Tuning a nanobody against a DUF6385 domain-containing protein

The target is a DUF6385 domain-containing protein from Bacillales, and the sequence used may be just one domain of it. The site lies mainly on strands, where aromatic and aliphatic side chains sit beside acidic ones, with loops contributing the rest.

Target sequence: MLGATITTGTLSSVTAISQKSFLEQETLGITTADALTPLSPVTTSILGLYSFFVYNSGTNPVNTQVEVSADGTHYFVDTISIDPLAAGSVDVLVPARFLKYTRLSYSSTTPGSPSTIDVIVNAQGT

The binder, a 120-residue nanobody, starts as: QVQLQESGGGLVQPGGSLRLSCAASGSIEDIFLIGWYRQAPGKQREQVATIYSSGSTRYADSVKGRFTISRDNAKNTVYLQMNSLKPEDTAVYYCNAIDIDSSYRKDSSWGQGTQVTVSS

The two are predicted to dock like this:
């Protein structure tokens, strides 16, 4: 009698997935840099609706883009804002592709002219 | 579009306190963010404090530890508690609300501003 072997079900692949998956991840007060800089990726394989809200509370424009990856290492651009995000403005980026990992990347539009942004990821299981 | 009205500005001595109010014409519960900006003569308007619908807050470095943003959804009002005021805080303070609807359209609303003067 080995309760350990029978308790393999205790690993439970579900791992306490609460009811409807709802994700709100906030990264506030980012100082932008000239180099394209990624935020930490979000695991998006189990969520159905995703949006990246970006608020530019600083004084200079910021470029933003959404990138996706199957393996967490090799990222491909999914969505790019055509126009830079102006000071005092917000943008919402919604990825067109759904791979395991999704992240926002940002850069200062004008070299040497950083801004401050807030990034909020909202995602909801369908 | 929500209409915003600031109040609570005035003249105060250094080290004093003021509480600014931003009253909205409608519900603020679902407004994505509400914030305070300020503009001193000859300077760019700068962000002071922001409160998100989630309750998360962010402050400019120059006011951290002295200013507190809060909201009262029942009164449709956002507050800025300003403590330990300095002459450098002298400015017109503006309330700003940014809402995002279910189609991801954004609306930005500004109040008319309230003057805060910290006399030396």
């Amino acid at each position: 009698m080995l309760g350990a072997t029978i308790t393999t079900g205790t690993l439970s692949s579900v791992t306490a997935i609460s009811q409807k998956s709802f994700l709100e991840q906030e990264t506030l007060g980012i100082t932008t840099a000239d180099a394209l800089t990624p935020l930490s990726p979000v695991t998006t394989s189990i969520l159905g609706l995703y949006s990246f809200f970006v608020y530019n509370s600083g004084t200079n424009p910021v470029n933003t883009q959404v990138e996706v990856s199957a393996d967490g290492t090799h990222y491909f651009v999914d969505t790019i804002s055509i126009d830079p995000l102006a000071a005092g403005s917000v943008d919402v980026l919604v990825p067109a592709r759904f791979l395991k990992y999704t992240r926002l990347s940002y850069s200062s539009t004008t070299p040497g002219s950083p801004s401050t942004i807030d990034v909020i990821v909202n995602a909801q299981g369908t | 579009q929500v209409q915003l009205q600031e109040s609570g500005g005035g003249l105060v001595q250094p080290g004093g306190s003021l509480r600014l109010s931003c009253a909205a014409s409608g519900s603020i519960e679902d407004i994505f963010l509400i914030g305070w900006y300020r503009q001193a003569p000859g300077k760019q308007r700068e962000q002071v404090a922001t409160i998100y619908s989630s309750g998360s807050t962010r402050y400019a470095d120059s006011v951290k530890g002295r200013f507190t943003i809060s909201r009262d959804n029942a009164k449709n009002t956002v507050y800025l508690q300003m403590n330990s005021l300095k002459p450098e805080d002298t400015a017109v303070y503006y309330c700003n609300a940014i809402d995002i609807d279910s189609s991801y359209r954004k609306d930005s609303s500004w109040g008319q501003g309230t003057q805060v003067t910290v006399s030396s």

Numbering is sequential along each chain and follows no antibody scheme. Every structure and change in binding here is computed, not measured. Each variant is made from the running best and compared with it.

Does putting isoleucine in place of the binder's Ser54, with glutamate in place of Ser102, sacrifice binding strength? No, predicted strength improves, and both substitutions are carried forward. In CDR2, Ser54 hydrogen-bonds to the target's Glu26, whereas isoleucine only grazes Glu26 and Ile120. Position 102, in CDR3, has no lasting contact either way, and the binder's Phe32 loses its packing on Ile120. These contacts do not explain the gain, and neither substitution can claim it alone.

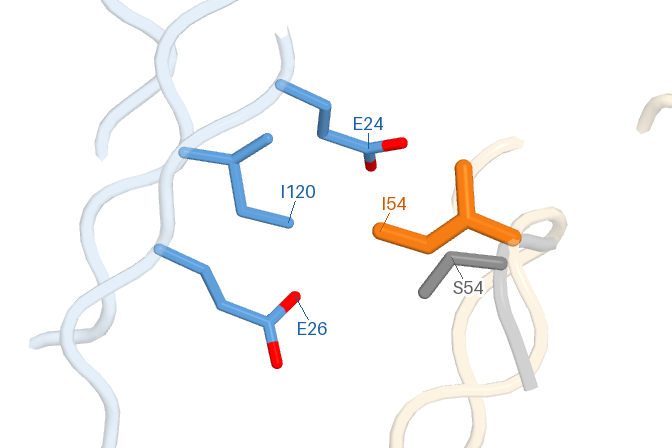
Isoleucine in place of Ser54 near the target's Glu26 and Ile120, with the old side chain gray, the new one orange and target residues blue. These views use one predicted model apiece and draw its polar contacts as dashes; the text goes by what most predictions agree on, which may be fewer bonds.

How should a variant with alanine in place of the binder's Leu33 and arginine in place of Tyr104 rank against the running best? Far below it, by prediction. Leu33, in CDR1, rests on the target's Tyr55, while Tyr104, in CDR3, hydrogen-bonds to the target's Ser51 and lies against its Phe53, Val92 and Val94. The variant cannot be placed reliably. Shrinking one hydrophobic contact and putting a charge into another could each be costly.

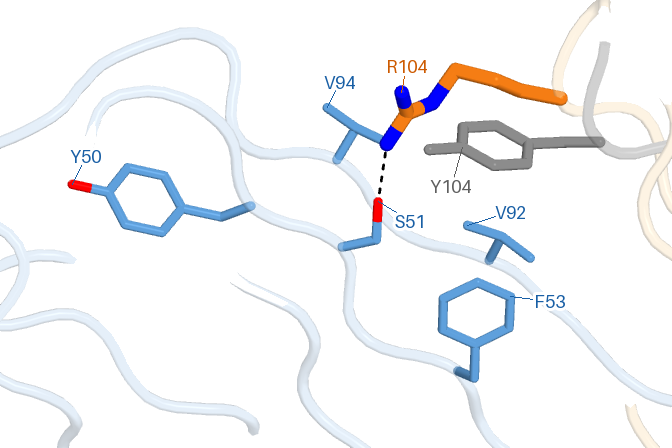
Arginine in place of Tyr104, with the target's Ser51, Phe53, Val92 and Val94.

What happens if we go with phenylalanine in place of the binder's Ile54 and lysine in place of Tyr104? Predicted binding gets much weaker, and no dependable complex emerges. Lysine may be a poor partner for the greasy patch under Tyr104, or a bulky ring may not fit where Ile54 brushes the target.

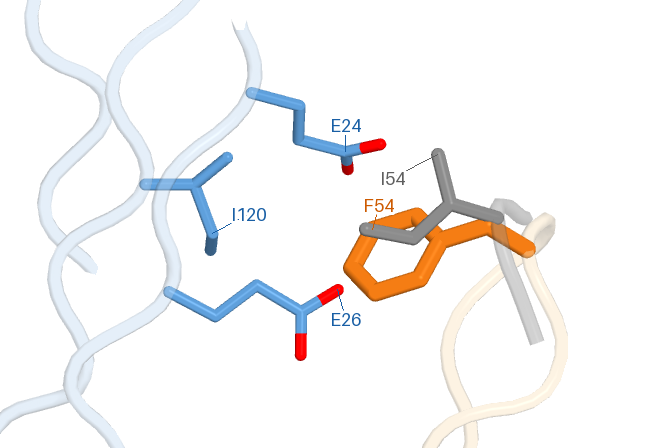
Phenylalanine in place of Ile54, with the target's Glu24, Glu26 and Ile120.

Where does a variant with alanine in place of the binder's Leu33 and leucine in place of Ser56 land? Far below the running best in the prediction, with its position uncertain. Ser56, in CDR2, hydrogen-bonds to the target's Glu26, which a leucine side chain cannot do. Alanine also offers the target's Tyr55 less surface, so the blame cannot be divided.

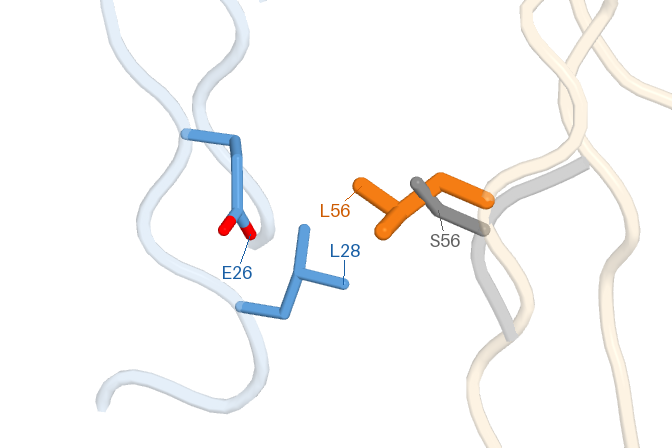
Leucine in place of Ser56, with the target's Glu26 and Leu28.

Should isoleucine in place of the binder's Tyr52, with glutamine in place of Ile54, count as a gain of binding? No, the prediction is a large loss, with no trustworthy arrangement. Tyr52, in CDR2, hydrogen-bonds to the target's Asp118 and presses against it and Ile120. Isoleucine has neither ring nor hydroxyl, which may matter, though the newly polar position 54 could also contribute.

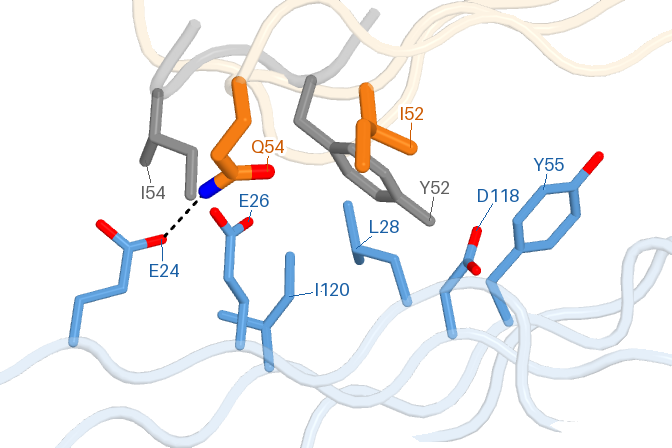
Isoleucine in place of Tyr52 and glutamine in place of Ile54, with the target's Glu26, Tyr55, Asp118 and Ile120.

What is the call on phenylalanine in place of the binder's Tyr52: keep, cut or indifferent? Cut, since predicted binding worsens. The ring still meets the target's Asp118 and Ile120 and now touches Leu28 and Tyr55, but the hydrogen bond to Asp118 goes with the hydroxyl. In this setting, the added packing apparently does not repay that loss.

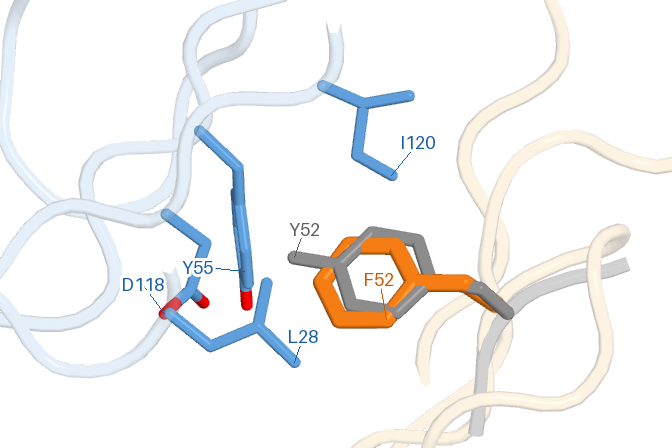
Phenylalanine in place of Tyr52, with the target's Leu28, Tyr55, Asp118 and Ile120.

Does methionine in place of the binder's Leu33 sacrifice binding strength? Yes, a great deal in the model, which finds no reliable placement. Both residues are hydrophobic, but methionine is longer, unbranched and more flexible. Since this substitution stands alone, it suggests that the fit against the target's Tyr55 depends on leucine's shape.

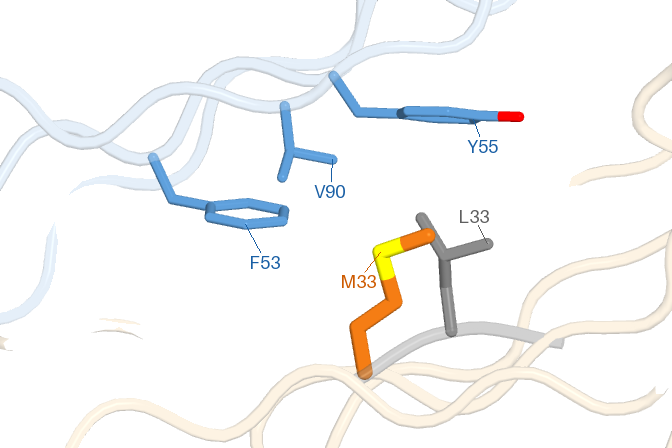
Methionine in place of Leu33, with the target's Phe53, Tyr55 and Val90.

How should arginine in place of the binder's Ser56, with asparagine in place of Tyr104, rank against the running best? Far below it in predicted binding, and without a convincing complex. Arginine could in principle pair with the target's Glu26, but it is much longer than the serine bonded there. Asparagine, small and polar, is unlikely to cover the target's Val92 and Val94 as tyrosine does. Either could be responsible.

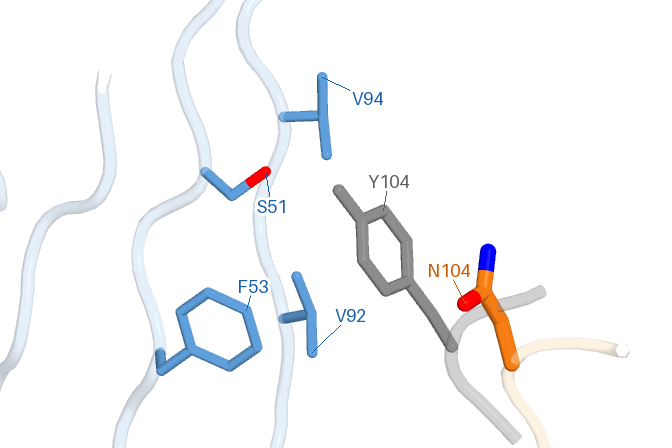
Asparagine in place of Tyr104, the variant laid onto the earlier design's pose, with the target's Ser51, Phe53, Val92 and Val94.

What happens with glycine in place of the binder's Tyr52 and tyrosine in place of Arg58? Predicted binding is roughly unchanged, and the running best stays. Glycine only skims the target's Glu26 and Leu28. Tyr58 keeps this CDR2 position's packing on the target's Leu28 and Gly29, but loses arginine's salt bridge to Asp118 and hydrogen bond to the target's Ser57.

The binder also shifts. Its Phe32 trades the target's Val90 for Ile120, its Leu33 gains the target's Leu28 and Phe53, and its framework residues Tyr37 and Gln47 let go of the target's Tyr55 and Ser57. The new packing may offset the lost polar bonds.

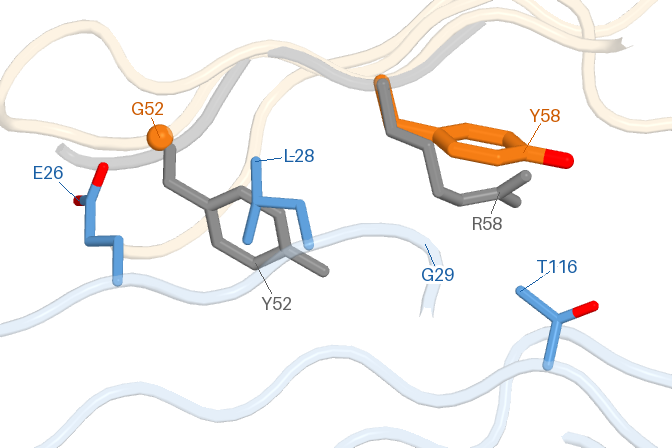
Tyrosine in place of Arg58 and glycine in place of Tyr52, the old binder laid onto the new pose, with the target's Glu26, Leu28, Gly29 and Thr116.

Where do we land with lysine in place of the binder's Ser56 and phenylalanine in place of Ile100? Far below the running best, as computed, with no clear way of sitting on the target. Ile100, in CDR3, nestles against the target's Phe53 and Val92, where a ring may be too large. Lysine may equally be too long to take over serine's bond to the target's Glu26.

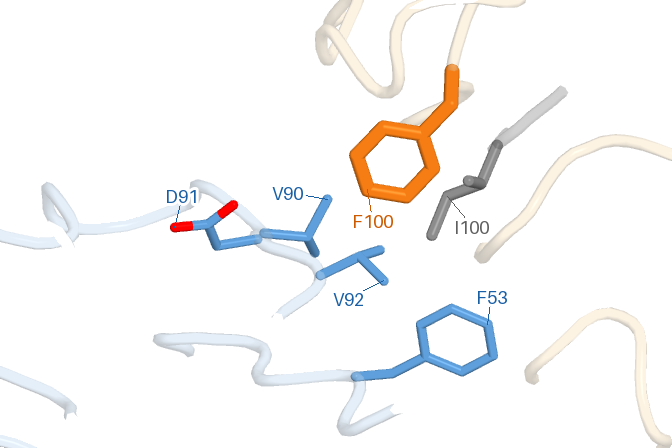
Phenylalanine in place of Ile100, with the target's Phe53, Val90 and Val92.

Should leucine in place of the binder's Ile98 be considered a gain of binding? No, it is predicted to lose heavily, and its placement is unreliable. Ile98, in CDR3, contacts the target's Tyr55 and Val90. Leucine has the same atoms but branches one carbon farther from the backbone, so shape, at the interface or within the loop, is the likely issue.

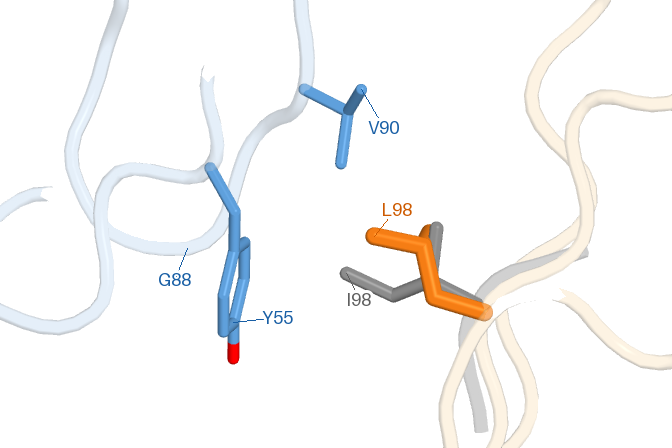
Leucine in place of Ile98, with the target's Tyr55, Gly88 and Val90.

Keep, cut or indifferent on isoleucine in place of the binder's Thr57? Keep, because predicted binding improves, and this becomes the running best. Both side chains make only glancing contact from CDR2 with the target's Leu28, and the binder's Tyr104 stops packing on the target's Phe53. The gain belongs to this substitution, but the contacts do not say why.

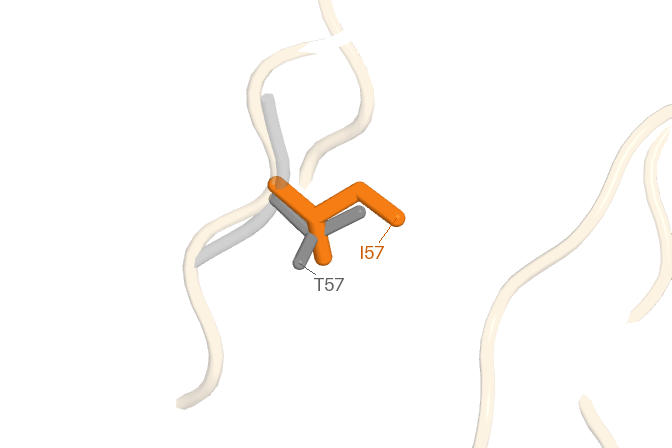
Isoleucine in place of Thr57, with no target residue close enough to be drawn.

Is binding strength sacrificed with histidine in place of the binder's Tyr52 and aspartate in place of Tyr104? Yes, the predicted loss is large, and the complex is poorly defined. Histidine may not reach the target's Asp118 as tyrosine does, while aspartate would bring a charge to the nonpolar surface of the target's Val92 and Val94. The two effects cannot be separated.

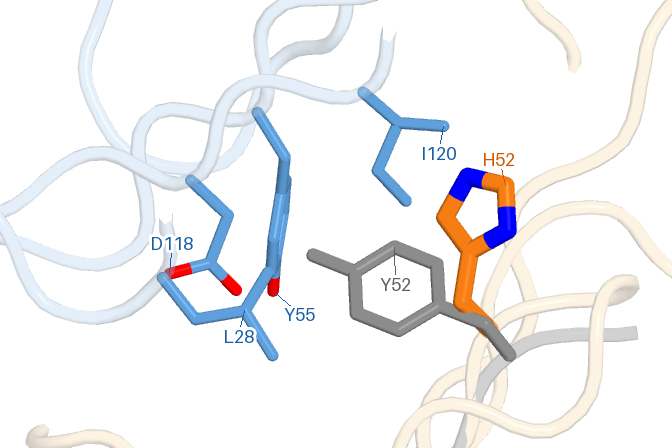
Histidine in place of Tyr52, the variant laid onto the earlier design's pose, with the target's Leu28, Tyr55, Asp118 and Ile120.

How should arginine in place of the binder's Ser56, by itself, rank against the running best? Far below it in the prediction, again with no credible placement. A charge opposite to the target's Glu26 is evidently not enough. Together with the leucine and lysine variants, this suggests that the position needs a short hydrogen-bond donor.

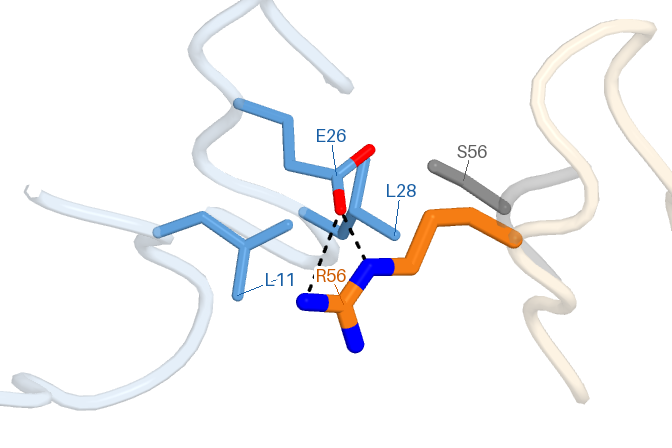
Arginine in place of Ser56, with the target's Leu11, Glu26 and Leu28.

What happens if we go with phenylalanine in place of the binder's Tyr52 and serine in place of Asp99? Predicted binding improves, and both are carried forward. Phe52 gives up the hydrogen bond to the target's Asp118, stays against Asp118 and Ile120, and adds the target's Tyr55. Position 99, in CDR3, has no persistent contact before or after.

Phe52 alone was unfavorable earlier, so Ser99 may help indirectly, perhaps by removing a negative charge near an acidic target. But the binder has since acquired Ile57 too, and the credit remains open.

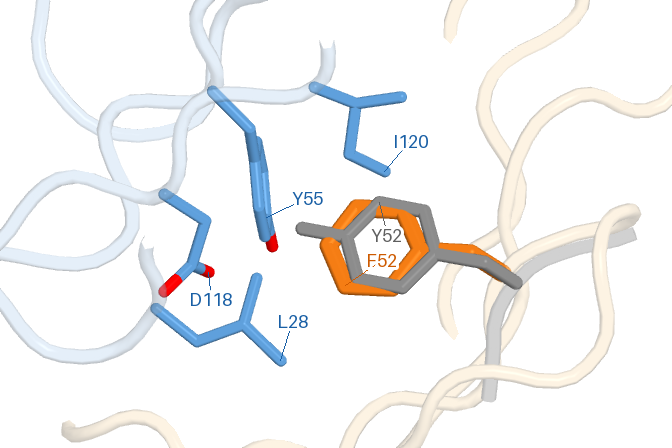
Phenylalanine in place of Tyr52, with the target's Leu28, Tyr55, Asp118 and Ile120.

Where does a variant with isoleucine in place of the binder's Arg58 and aspartate in place of Tyr104 land? Far below the running best, by prediction, with no settled position. Isoleucine cannot make arginine's bonds to the target's Asp118 and Ser57. Yet an earlier variant lost those and held level, so aspartate facing the target's valines is at least as plausible a cause.

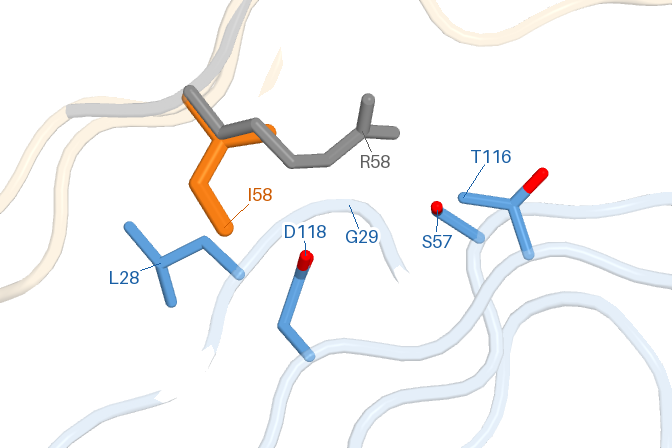
Isoleucine in place of Arg58, the variant laid onto the earlier design's pose, with the target's Leu28, Gly29, Ser57 and Asp118.

Should arginine in place of the binder's Leu33, with leucine in place of Ser53, count as a gain of binding? No, a large loss is predicted, and the placement is in doubt. Arginine replaces the compact side chain on the target's Tyr55 with a long, charged one, at a position that rejects even methionine. The binder's Ser53, in CDR2, only brushes the target's Leu2 and Gly3, and leucine's effect there is not isolated.

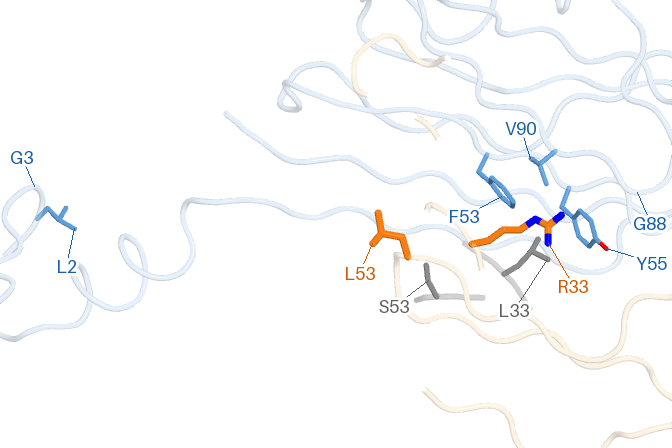
Arginine in place of Leu33 and leucine in place of Ser53, with the target's Leu2, Gly3, Phe53 and Tyr55.

The overall best carries Phe52, Ile54, Ile57, Ser99 and Glu102. It is predicted to bind far better than the starting design, with a confidently modelled interface.

Final sequence: QVQLQESGGGLVQPGGSLRLSCAASGSIEDIFLIGWYRQAPGKQREQVATIFSIGSIRYADSVKGRFTISRDNAKNTVYLQMNSLKPEDTAVYYCNAISIDESYRKDSSWGQGTQVTVSS

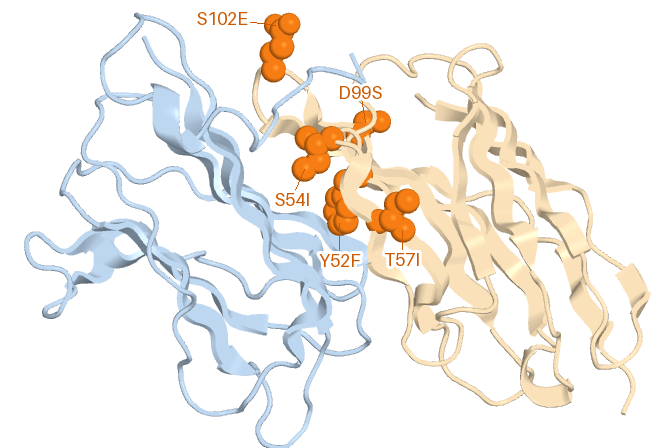
The whole final complex, with the target pale blue, the binder pale orange and the side chains that differ from the start as orange spheres.

So what does this target want? The predictions favor closely fitted hydrophobic side chains over its Phe53, Tyr55, Val90, Val92 and Val94, supplied by the binder's Phe32, Leu33, Ile98, Ile100 and Tyr104. The evidence is firmest for leucine at 33 and isoleucine at 98. Every variant with a charged or small polar residue at 104 fares badly, though each carries a second substitution.

In CDR2, the predictions favor a small serine at 56 for the target's Glu26, and isoleucine at 57. The binder's Phe52 and Ile54 cover the target's Ile120, and Arg58 pairs with its Asp118, although a shifted binder manages without the ring at 52 and the arginine. Whether 52 needs a hydroxyl seems to depend on the rest of the binder. Left untested are the binder's Tyr37, bonded to the target's Tyr55, and Lys106, bonded to the target's Val90 backbone and Asp91.

The predictions argue against long side chains at the binder's position 56, against charges on the hydrophobic patch, and against assuming that one hydrophobic residue can stand in for another.